# Designing a minibinder for a Streptomyces DUF6299 protein

The target is a DUF6299 domain-containing protein from Streptomyces, and the sequence used here may be just one domain of it.

Target sequence: MSLRHVAGAVVGATLLLGAAPAAGASSDPYGRLTIDRIGHLTRGAITLSGTYRCLRSSGPVFVSSSVSQGDPRVRHGVGGSLAVCDGTRHRWTNSAGSYGMYRRGRAHVEATVMELSATGLPLPHFHAVRRQDVTLVRG

The site offers exposed strand backbone for hydrogen bonding and, beside it, a hydrophobic surface formed by strands and a loop. The binder is a strand-rich miniprotein of 67 residues.

Starting design: DDEYIYIYLYIDKDGNLNLLDVFRKPEDEDIPFIPAPPPEDAELILIIRVKHPDGSVEIYIYIRRRR

Predicted complex (target, then binder):
Amino acid sequence: MSLRHVAGAVVGATLLLGAAPAAGASSDPYGRLTIDRIGHLTRGAITLSGTYRCLRSSGPVFVSSSVSQGDPRVRHGVGGSLAVCDGTRHRWTNSAGSYGMYRRGRAHVEATVMELSATGLPLPHFHAVRRQDVTLVRG
Amino acid sequence: DDEYIYIYLYIDKDGNLNLLDVFRKPEDEDIPFIPAPPPEDAELILIIRVKHPDGSVEIYIYIRRRR
């Protein structure tokens, strides 16, 4: 990856979402999300997994996850994976390079089942959100 | 209190939209976030910041240069 600062065009847009729900609120009463109690550390990578369910969607849906360990807590993303919202339970698995930032033991994980709007701006709609401690193990 | 939702996306070489990460941060907390590195075939990285409850949206676009 280039070391140059990304010279991107910044596009700012202000969108008022009227009666938008409070931060972290789930908008899908049938949404389910679990995080396996064991996460895996392998040669510079962290892998998290679990199950999810969402009833239906009109746009693409993803399972996202992130992890933190220690104080102060810096949170690292552990990828996103495509989800199927068909009302049945599916498994999710996310992996990302850890670059040695994490060790065996307790870590705090946050995961979501998030749909992006299919039209207009890709705004988030959360089917489920879960926060949970996991145990990171080697292998 | 207000909350920011950061959505990290990328467009792959086939033009498909993919999620890297979602990060939700209370406005009054300074919580550093390090997104997962995008895969090698990512051509464009998109970061969407949504602020709740007012619903304002900012979009940041980064273009990966061809090697």

At the start, the binder's second and third strands hydrogen-bond to the target's backbone between Arg75 and Gly80. Nonpolar binder side chains cover target Phe62, Met114, Leu116 and much of the stretch from Leu121 to Phe126.

All structures and outcomes here are predictions, with no measured affinities behind them. Every edit is made to the binder, and each design is compared with the best so far, called the working design.

## Design 1

What happens with leucine in place of Asp21 and aspartate in place of Phe33?

Result: Predicted affinity is far lower, and the starting design stays. Asp21, on the binder's second strand, normally hydrogen-bonds to the backbone of target Val78 and Gly79, while binder Phe33 lies against target Arg75 and Gly77. A leucine side chain cannot form those bonds, and aspartate lacks the broad ring. Either loss could matter, but the new design cannot be placed reliably on the target.

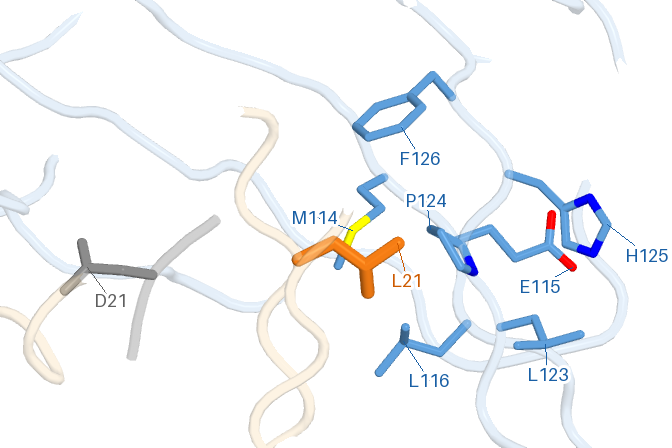
Leucine in place of Asp21, overlaid on the earlier pose, with the old side chain gray, the new one orange and target residues including Met114 and Phe126 blue. In every panel, a dashed line is a polar contact in that particular model; the discussion ignores those that don't recur across predictions.

## Design 2

How does the binder fare with valine in place of Leu20, threonine in place of Lys51 and isoleucine in place of Val57?

Result: It is much less likely to bind, by the model, and the edits are dropped. In the working design, Leu20 pairs its backbone with target Gly80, Val57 touches target Leu123, and Lys51 has no lasting contact. No dependable pose emerges, and the old contacts do not explain why such modest edits cost so much.

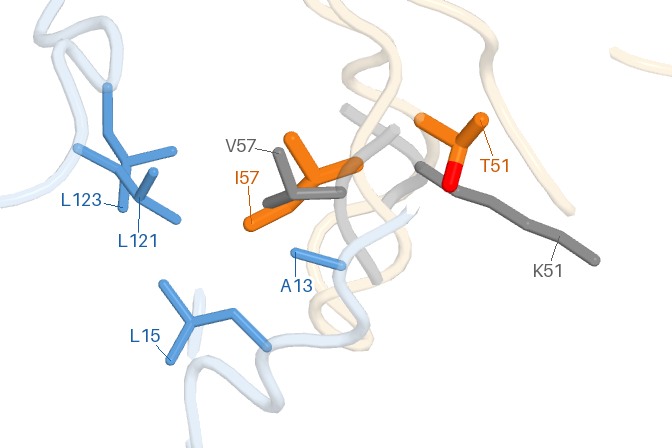
Isoleucine in place of Val57 and threonine in place of Lys51, overlaid on the earlier pose with target Leu121 and Leu123.

## Design 3

What follows from isoleucine in place of Pro32 and tyrosine in place of Ile59?

Result: The pair is predicted to stabilize the complex, and this becomes the working design. On the third strand, Ile32 keeps proline's backbone bond to target Arg75 and adds one to Arg73, plausibly because it has the amide hydrogen that proline lacks. On the fifth, Tyr59 leaves target Leu121 for Leu17, Leu123 and Pro124, and pairs its backbone with target Leu15. The whole binder also shifts, and neither edit can take sole credit.

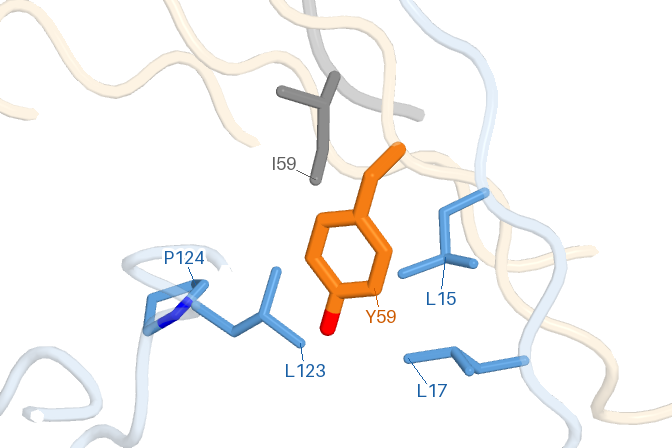
Tyrosine in place of Ile59, with target Leu15, Leu17, Leu123 and Pro124.

## Design 4

What about valine in place of Ile7, valine in place of Phe33 and glutamate in place of Arg65?

Result: Predicted affinity is about the same, so the working design stands. Val7 keeps target Pro124 but loses Met114, Val33 only grazes target Arg75, and binder position 65 remains free of steady contacts. As the pose shifts, binder Phe23 meets target Ser66, His76 and Gly77, which may offset the lost packing.

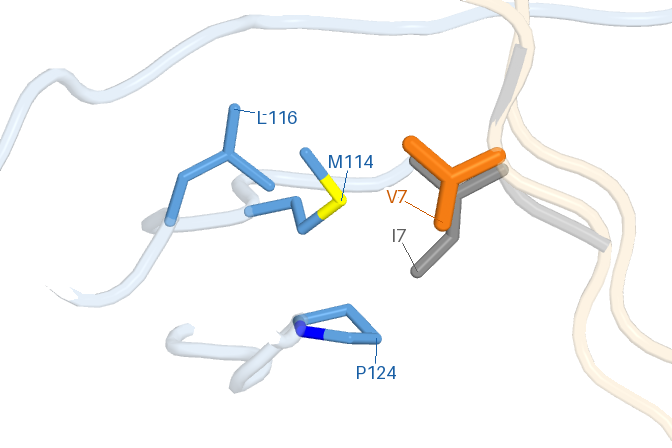
Valine in place of Ile7, with target Met114, Leu116 and Pro124.

## Design 5

How does the complex respond to tryptophan in place of Asp30, glutamine in place of Ile34 and leucine in place of Ile63?

Result: These edits are predicted to destabilize it and are not kept. Trp30 brushes target Arg73 as aspartate does, and Leu63 loses a faint contact around target Val10. Gln34 retains the backbone bonds to target Arg75 and Gly77 and adds a hydrogen bond to His76. Polar groups pay to shed water, so that bond may be worth less than isoleucine's nonpolar packing.

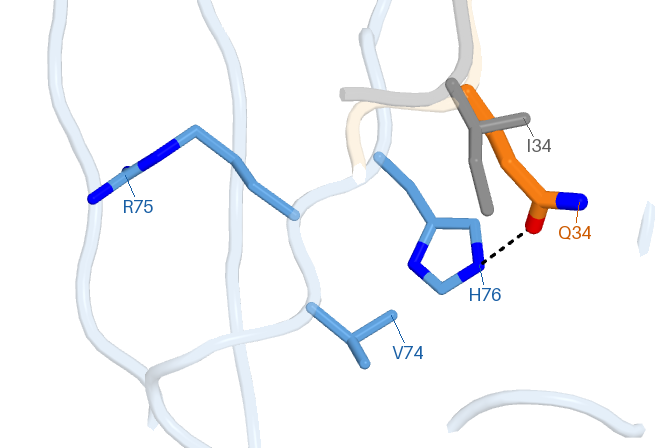
Glutamine in place of Ile34, with target Val74, Arg75 and His76.

## Design 6

What comes of proline in place of Ala36, serine in place of Leu44 and isoleucine in place of Tyr59?

Result: By the model, binding is about as likely as before, and nothing is carried forward. Pro36 settles against target Gly77, while Ser44 stays outside the interface. Ile59 keeps the backbone bond to target Leu15 and trades target Leu123 and Pro124 for Leu121. The tyrosine ring therefore appears dispensable.

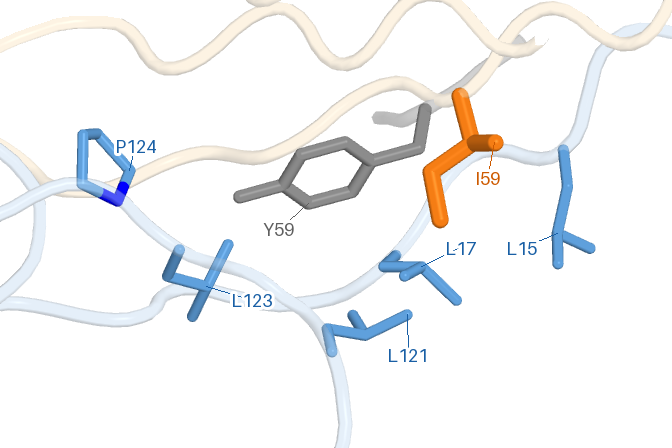
Isoleucine in place of Tyr59, with target Leu15, Leu17 and Leu121.

## Design 7

What if the binder has proline in place of Ile32, isoleucine in place of Tyr59 and phenylalanine in place of Tyr62?

Result: Predicted affinity is lower, and the working design is unchanged. Pro32 gives up the backbone bond to target Arg73, Ile59 lacks the one to target Leu15, and Phe62 loses touch with target Val10. Because Design 6 tolerates Ile59, suspicion falls on binder positions 32 and 62.

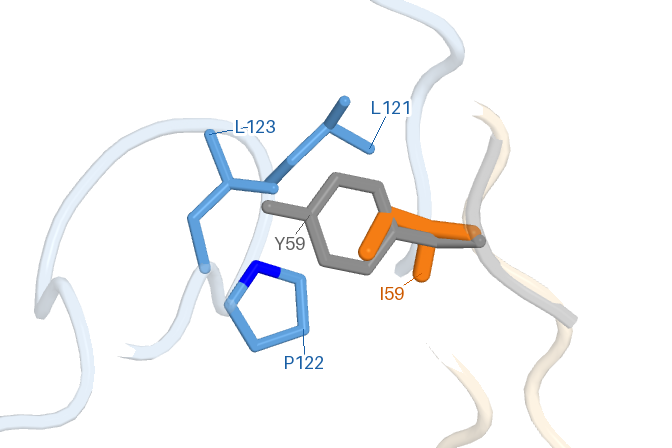
Isoleucine in place of Tyr59, with target Leu121, Pro122 and Leu123.

## Design 8

Where do isoleucine in place of Val57, isoleucine in place of Tyr59 and proline in place of Ile63 lead?

Result: The predicted stability of the complex hardly changes, so the edits are left behind. In a shifted pose, Ile57 reaches target Leu123, Ile59 bonds to the backbone of target Ala13 instead of Leu15, and Pro63 makes only glancing contact. The binder's fifth strand seems to have several comparable ways to sit.

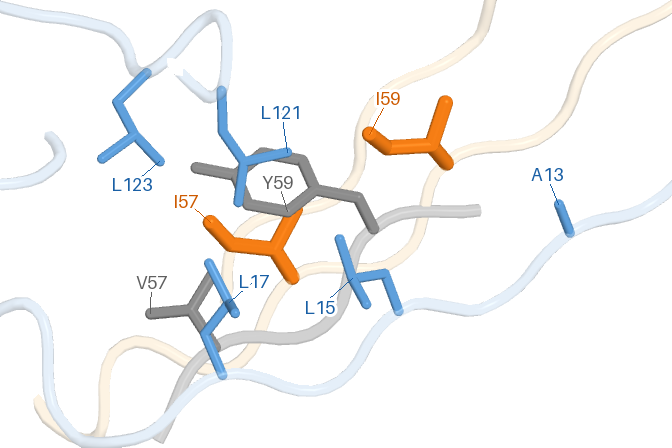
Isoleucine in place of both Tyr59 and Val57, with target Ala13, Leu15 and Leu123.

## Design 9

What is the effect of aspartate in place of Ile31, asparagine in place of Tyr59 and tryptophan in place of Tyr60?

Result: This design is less likely to bind, by the model, and is set aside. Asp31 still rests on target Arg73. Asn59 keeps only target Leu123 among tyrosine's partners, and Trp60 loses the contact with target Thr14. A small polar side chain may be a poor match for the leucine-rich surface facing binder position 59.

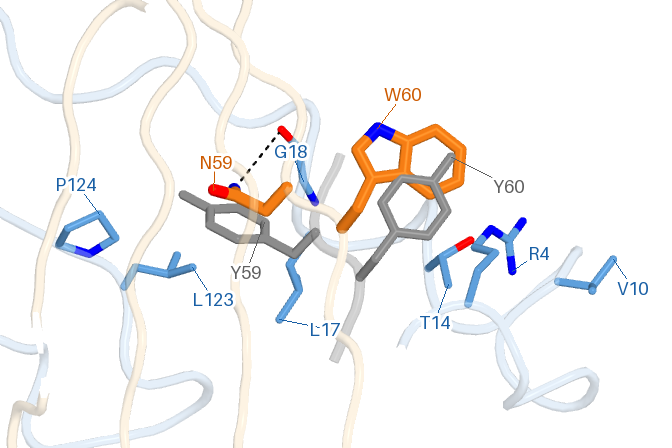
Asparagine in place of Tyr59 and tryptophan in place of Tyr60, with target Arg4, Thr14 and Leu123.

## Design 10

What happens with proline in place of Ala36, isoleucine in place of Pro37 and isoleucine in place of Val50?

Result: Predicted affinity is higher, and all three edits join the working design. In the loop after the third strand, Pro36 presses against target Gly77 and Ala96, which alanine only skims. Ile37 reaches target Tyr99, as do binder Ile34 and the backbone of binder Pro35. Ile50 has no steady partner. Since Design 6 includes Pro36 without a gain, the new tyrosine contacts are a plausible cause, though no edit is tested alone.

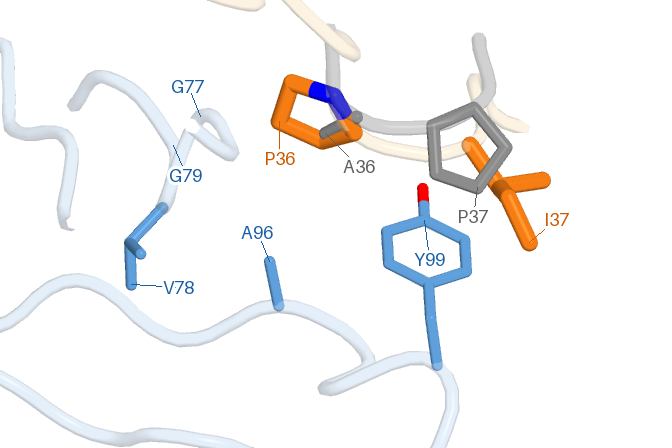
Proline in place of Ala36 and isoleucine in place of Pro37, with target Gly77, Ala96 and Tyr99.

## Design 11

How about methionine in place of Ile31, arginine in place of Ile32 and tryptophan in place of Phe33?

Result: The combination is predicted to destabilize the complex and is discarded. Arg32 preserves the backbone pairing and touches target Val74, but Met31 and Trp33 make only faint contacts where their predecessors pack against target Arg73 and Arg75. Binder Leu20 and Asp21 also lose their bonds to target Gly80 and Val78, suggesting that edits around one strand can unsettle another.

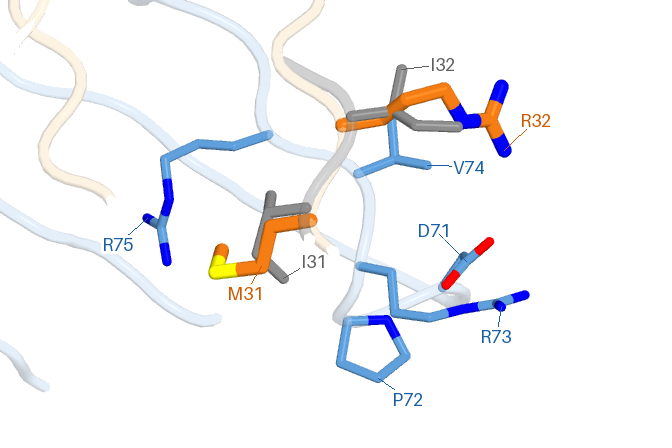
Arginine in place of Ile32 and methionine in place of Ile31, with target Arg73, Val74 and Arg75.

## Design 12

What do tyrosine in place of Phe23, aspartate in place of Ile34 and alanine in place of Pro36 do?

Result: Predicted affinity falls sharply, and the working design stays. Tyr23 has no steady contact, Ala36 loosens the packing on target Gly77 and Ala96, and binder Pro35 loses its bond to target Tyr99. Asp34 hydrogen-bonds to target His76 but no longer covers Tyr99. Together with Design 5, this suggests that binder position 34 prefers a nonpolar side chain.

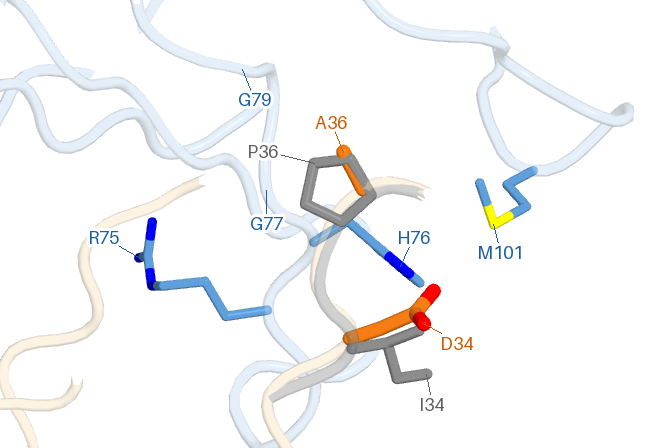
Aspartate in place of Ile34 and alanine in place of Pro36, with target Arg75, His76 and Gly77.

## Design 13

What changes with tyrosine in place of Asp21 and glutamine in place of Ile31?

Result: The model finds binding far less likely, and neither edit is kept. Ile31 normally leans on target Arg73, while Asp21 fits against target Gly77 and Gly79 and bonds to the backbone there. A bulky ring may not fit that space. As in Design 1, replacing binder Asp21 leaves no trustworthy pose, although a second edit is present both times.

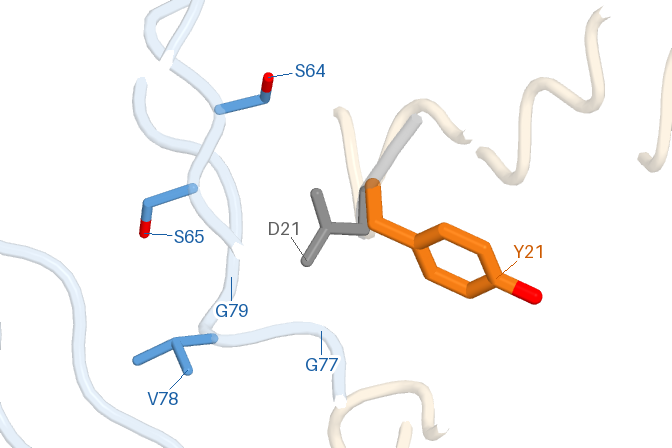
Tyrosine in place of Asp21, overlaid on the earlier pose with target Gly77, Val78 and Gly79.

## Design 14

How does the binder do with arginine in place of Ile5, arginine in place of Leu9 and glutamate in place of Leu17?

Result: These edits are predicted to destabilize the complex severely and are dropped. On the binder's first strand, Ile5 normally covers target Phe126 and Leu9 covers target Leu116, while binder Leu17 sits at the edge of target Phe62. Charged groups are probably costly against this oily surface, but the new pose is too uncertain to confirm it.

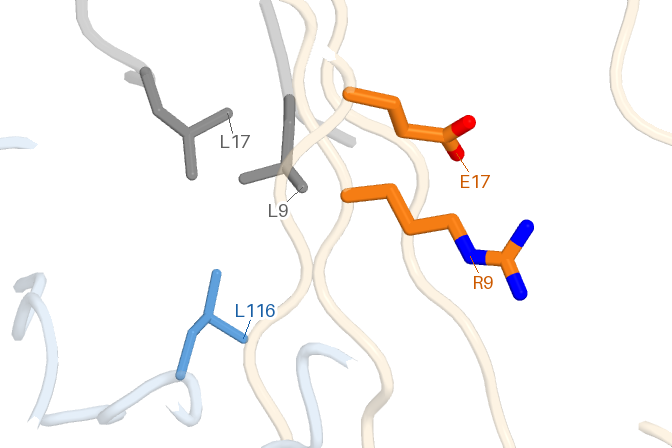
Arginine in place of Leu9 and glutamate in place of Leu17, overlaid on the earlier pose with target Leu116.

## Design 15

What follows from alanine in place of Ile5, arginine in place of Leu20 and valine in place of Pro35?

Result: Predicted affinity is much lower, so the working design holds. Alanine may be too short to reach target Phe126. Binder Leu20 and Pro35 normally bond through their backbones to target Gly80 and Tyr99, so their replacements might act through local shape. With no reliable placement of the binder, the cause remains open.

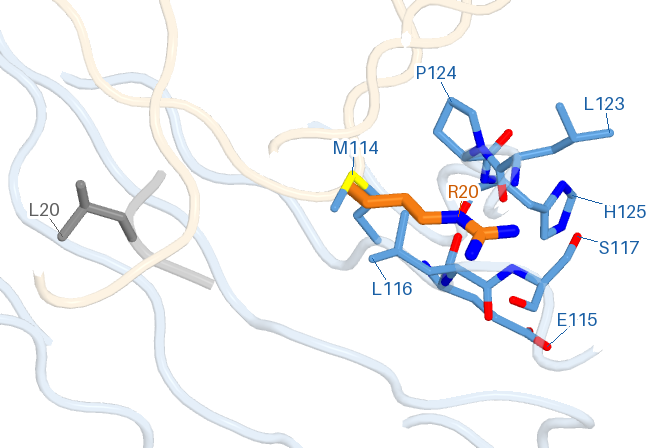
Arginine in place of Leu20, overlaid on the earlier pose with target Met114, Leu116 and Pro124.

## Design 16

What comes of methionine in place of Asp1, valine in place of Arg49 and valine in place of Tyr59?

Result: This design is more likely to bind, by the model, and becomes the working design. On the fourth strand, Val49 keeps arginine's contact with target Pro124 and adds Leu123. Val59 moves from those two residues to target Leu121, and Met1 makes no lasting contact. Binder Ile5, Ile7 and Ile61 gain target Pro124, Leu116 and Pro122, respectively. Compact nonpolar side chains may together let this target loop nestle closer.

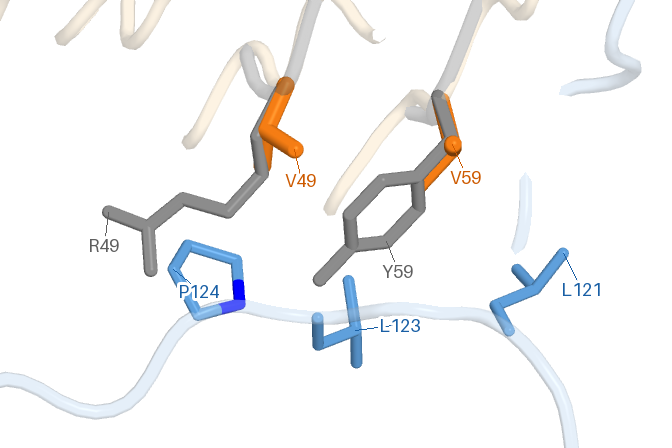
Valine in place of both Tyr59 and Arg49, with target Leu121, Leu123 and Pro124.

## The final design

Design 16 is the best overall, with far higher predicted affinity than the start. Its changes are Met1, Ile32, Pro36, Ile37, Val49, Ile50 and Val59, and its interface is modelled with confidence.

Final sequence: MDEYIYIYLYIDKDGNLNLLDVFRKPEDEDIIFIPPIPPEDAELILIIVIKHPDGSVEVYIYIRRRR

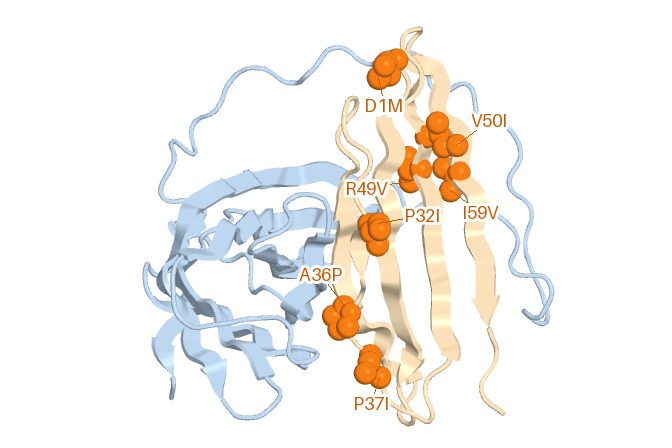
The whole final complex, with the target pale blue, the binder pale orange and the side chains that differ from the start as orange spheres.

## What this target wants from a binder

The predictions favor backbone pairing along target Arg73 to Gly80, supplied by binder positions 20, 32 and 34. They favor leucine at 20, a small hydrogen-bonding aspartate at 21, a free backbone amide at 32 and nonpolar isoleucine at 34. Just beyond, binder Pro36 and Ile37 extend the packing to target Ala96 and Tyr99.

They also favor a hydrophobic face, with binder Ile5, Ile7, Leu9, Leu19 and Val22 covering target Phe62, Met114, Leu116 and Phe126. Compact nonpolar residues at binder positions 49 and 59 suit the target loop from Leu121 to Pro124.

Because the edits come in groups, each preference is an inference. With that caution, the predictions argue against charges on the binder's hydrophobic face, replacing its Leu20 or Asp21, proline at 32, and polar side chains at 34, even when they add a hydrogen bond.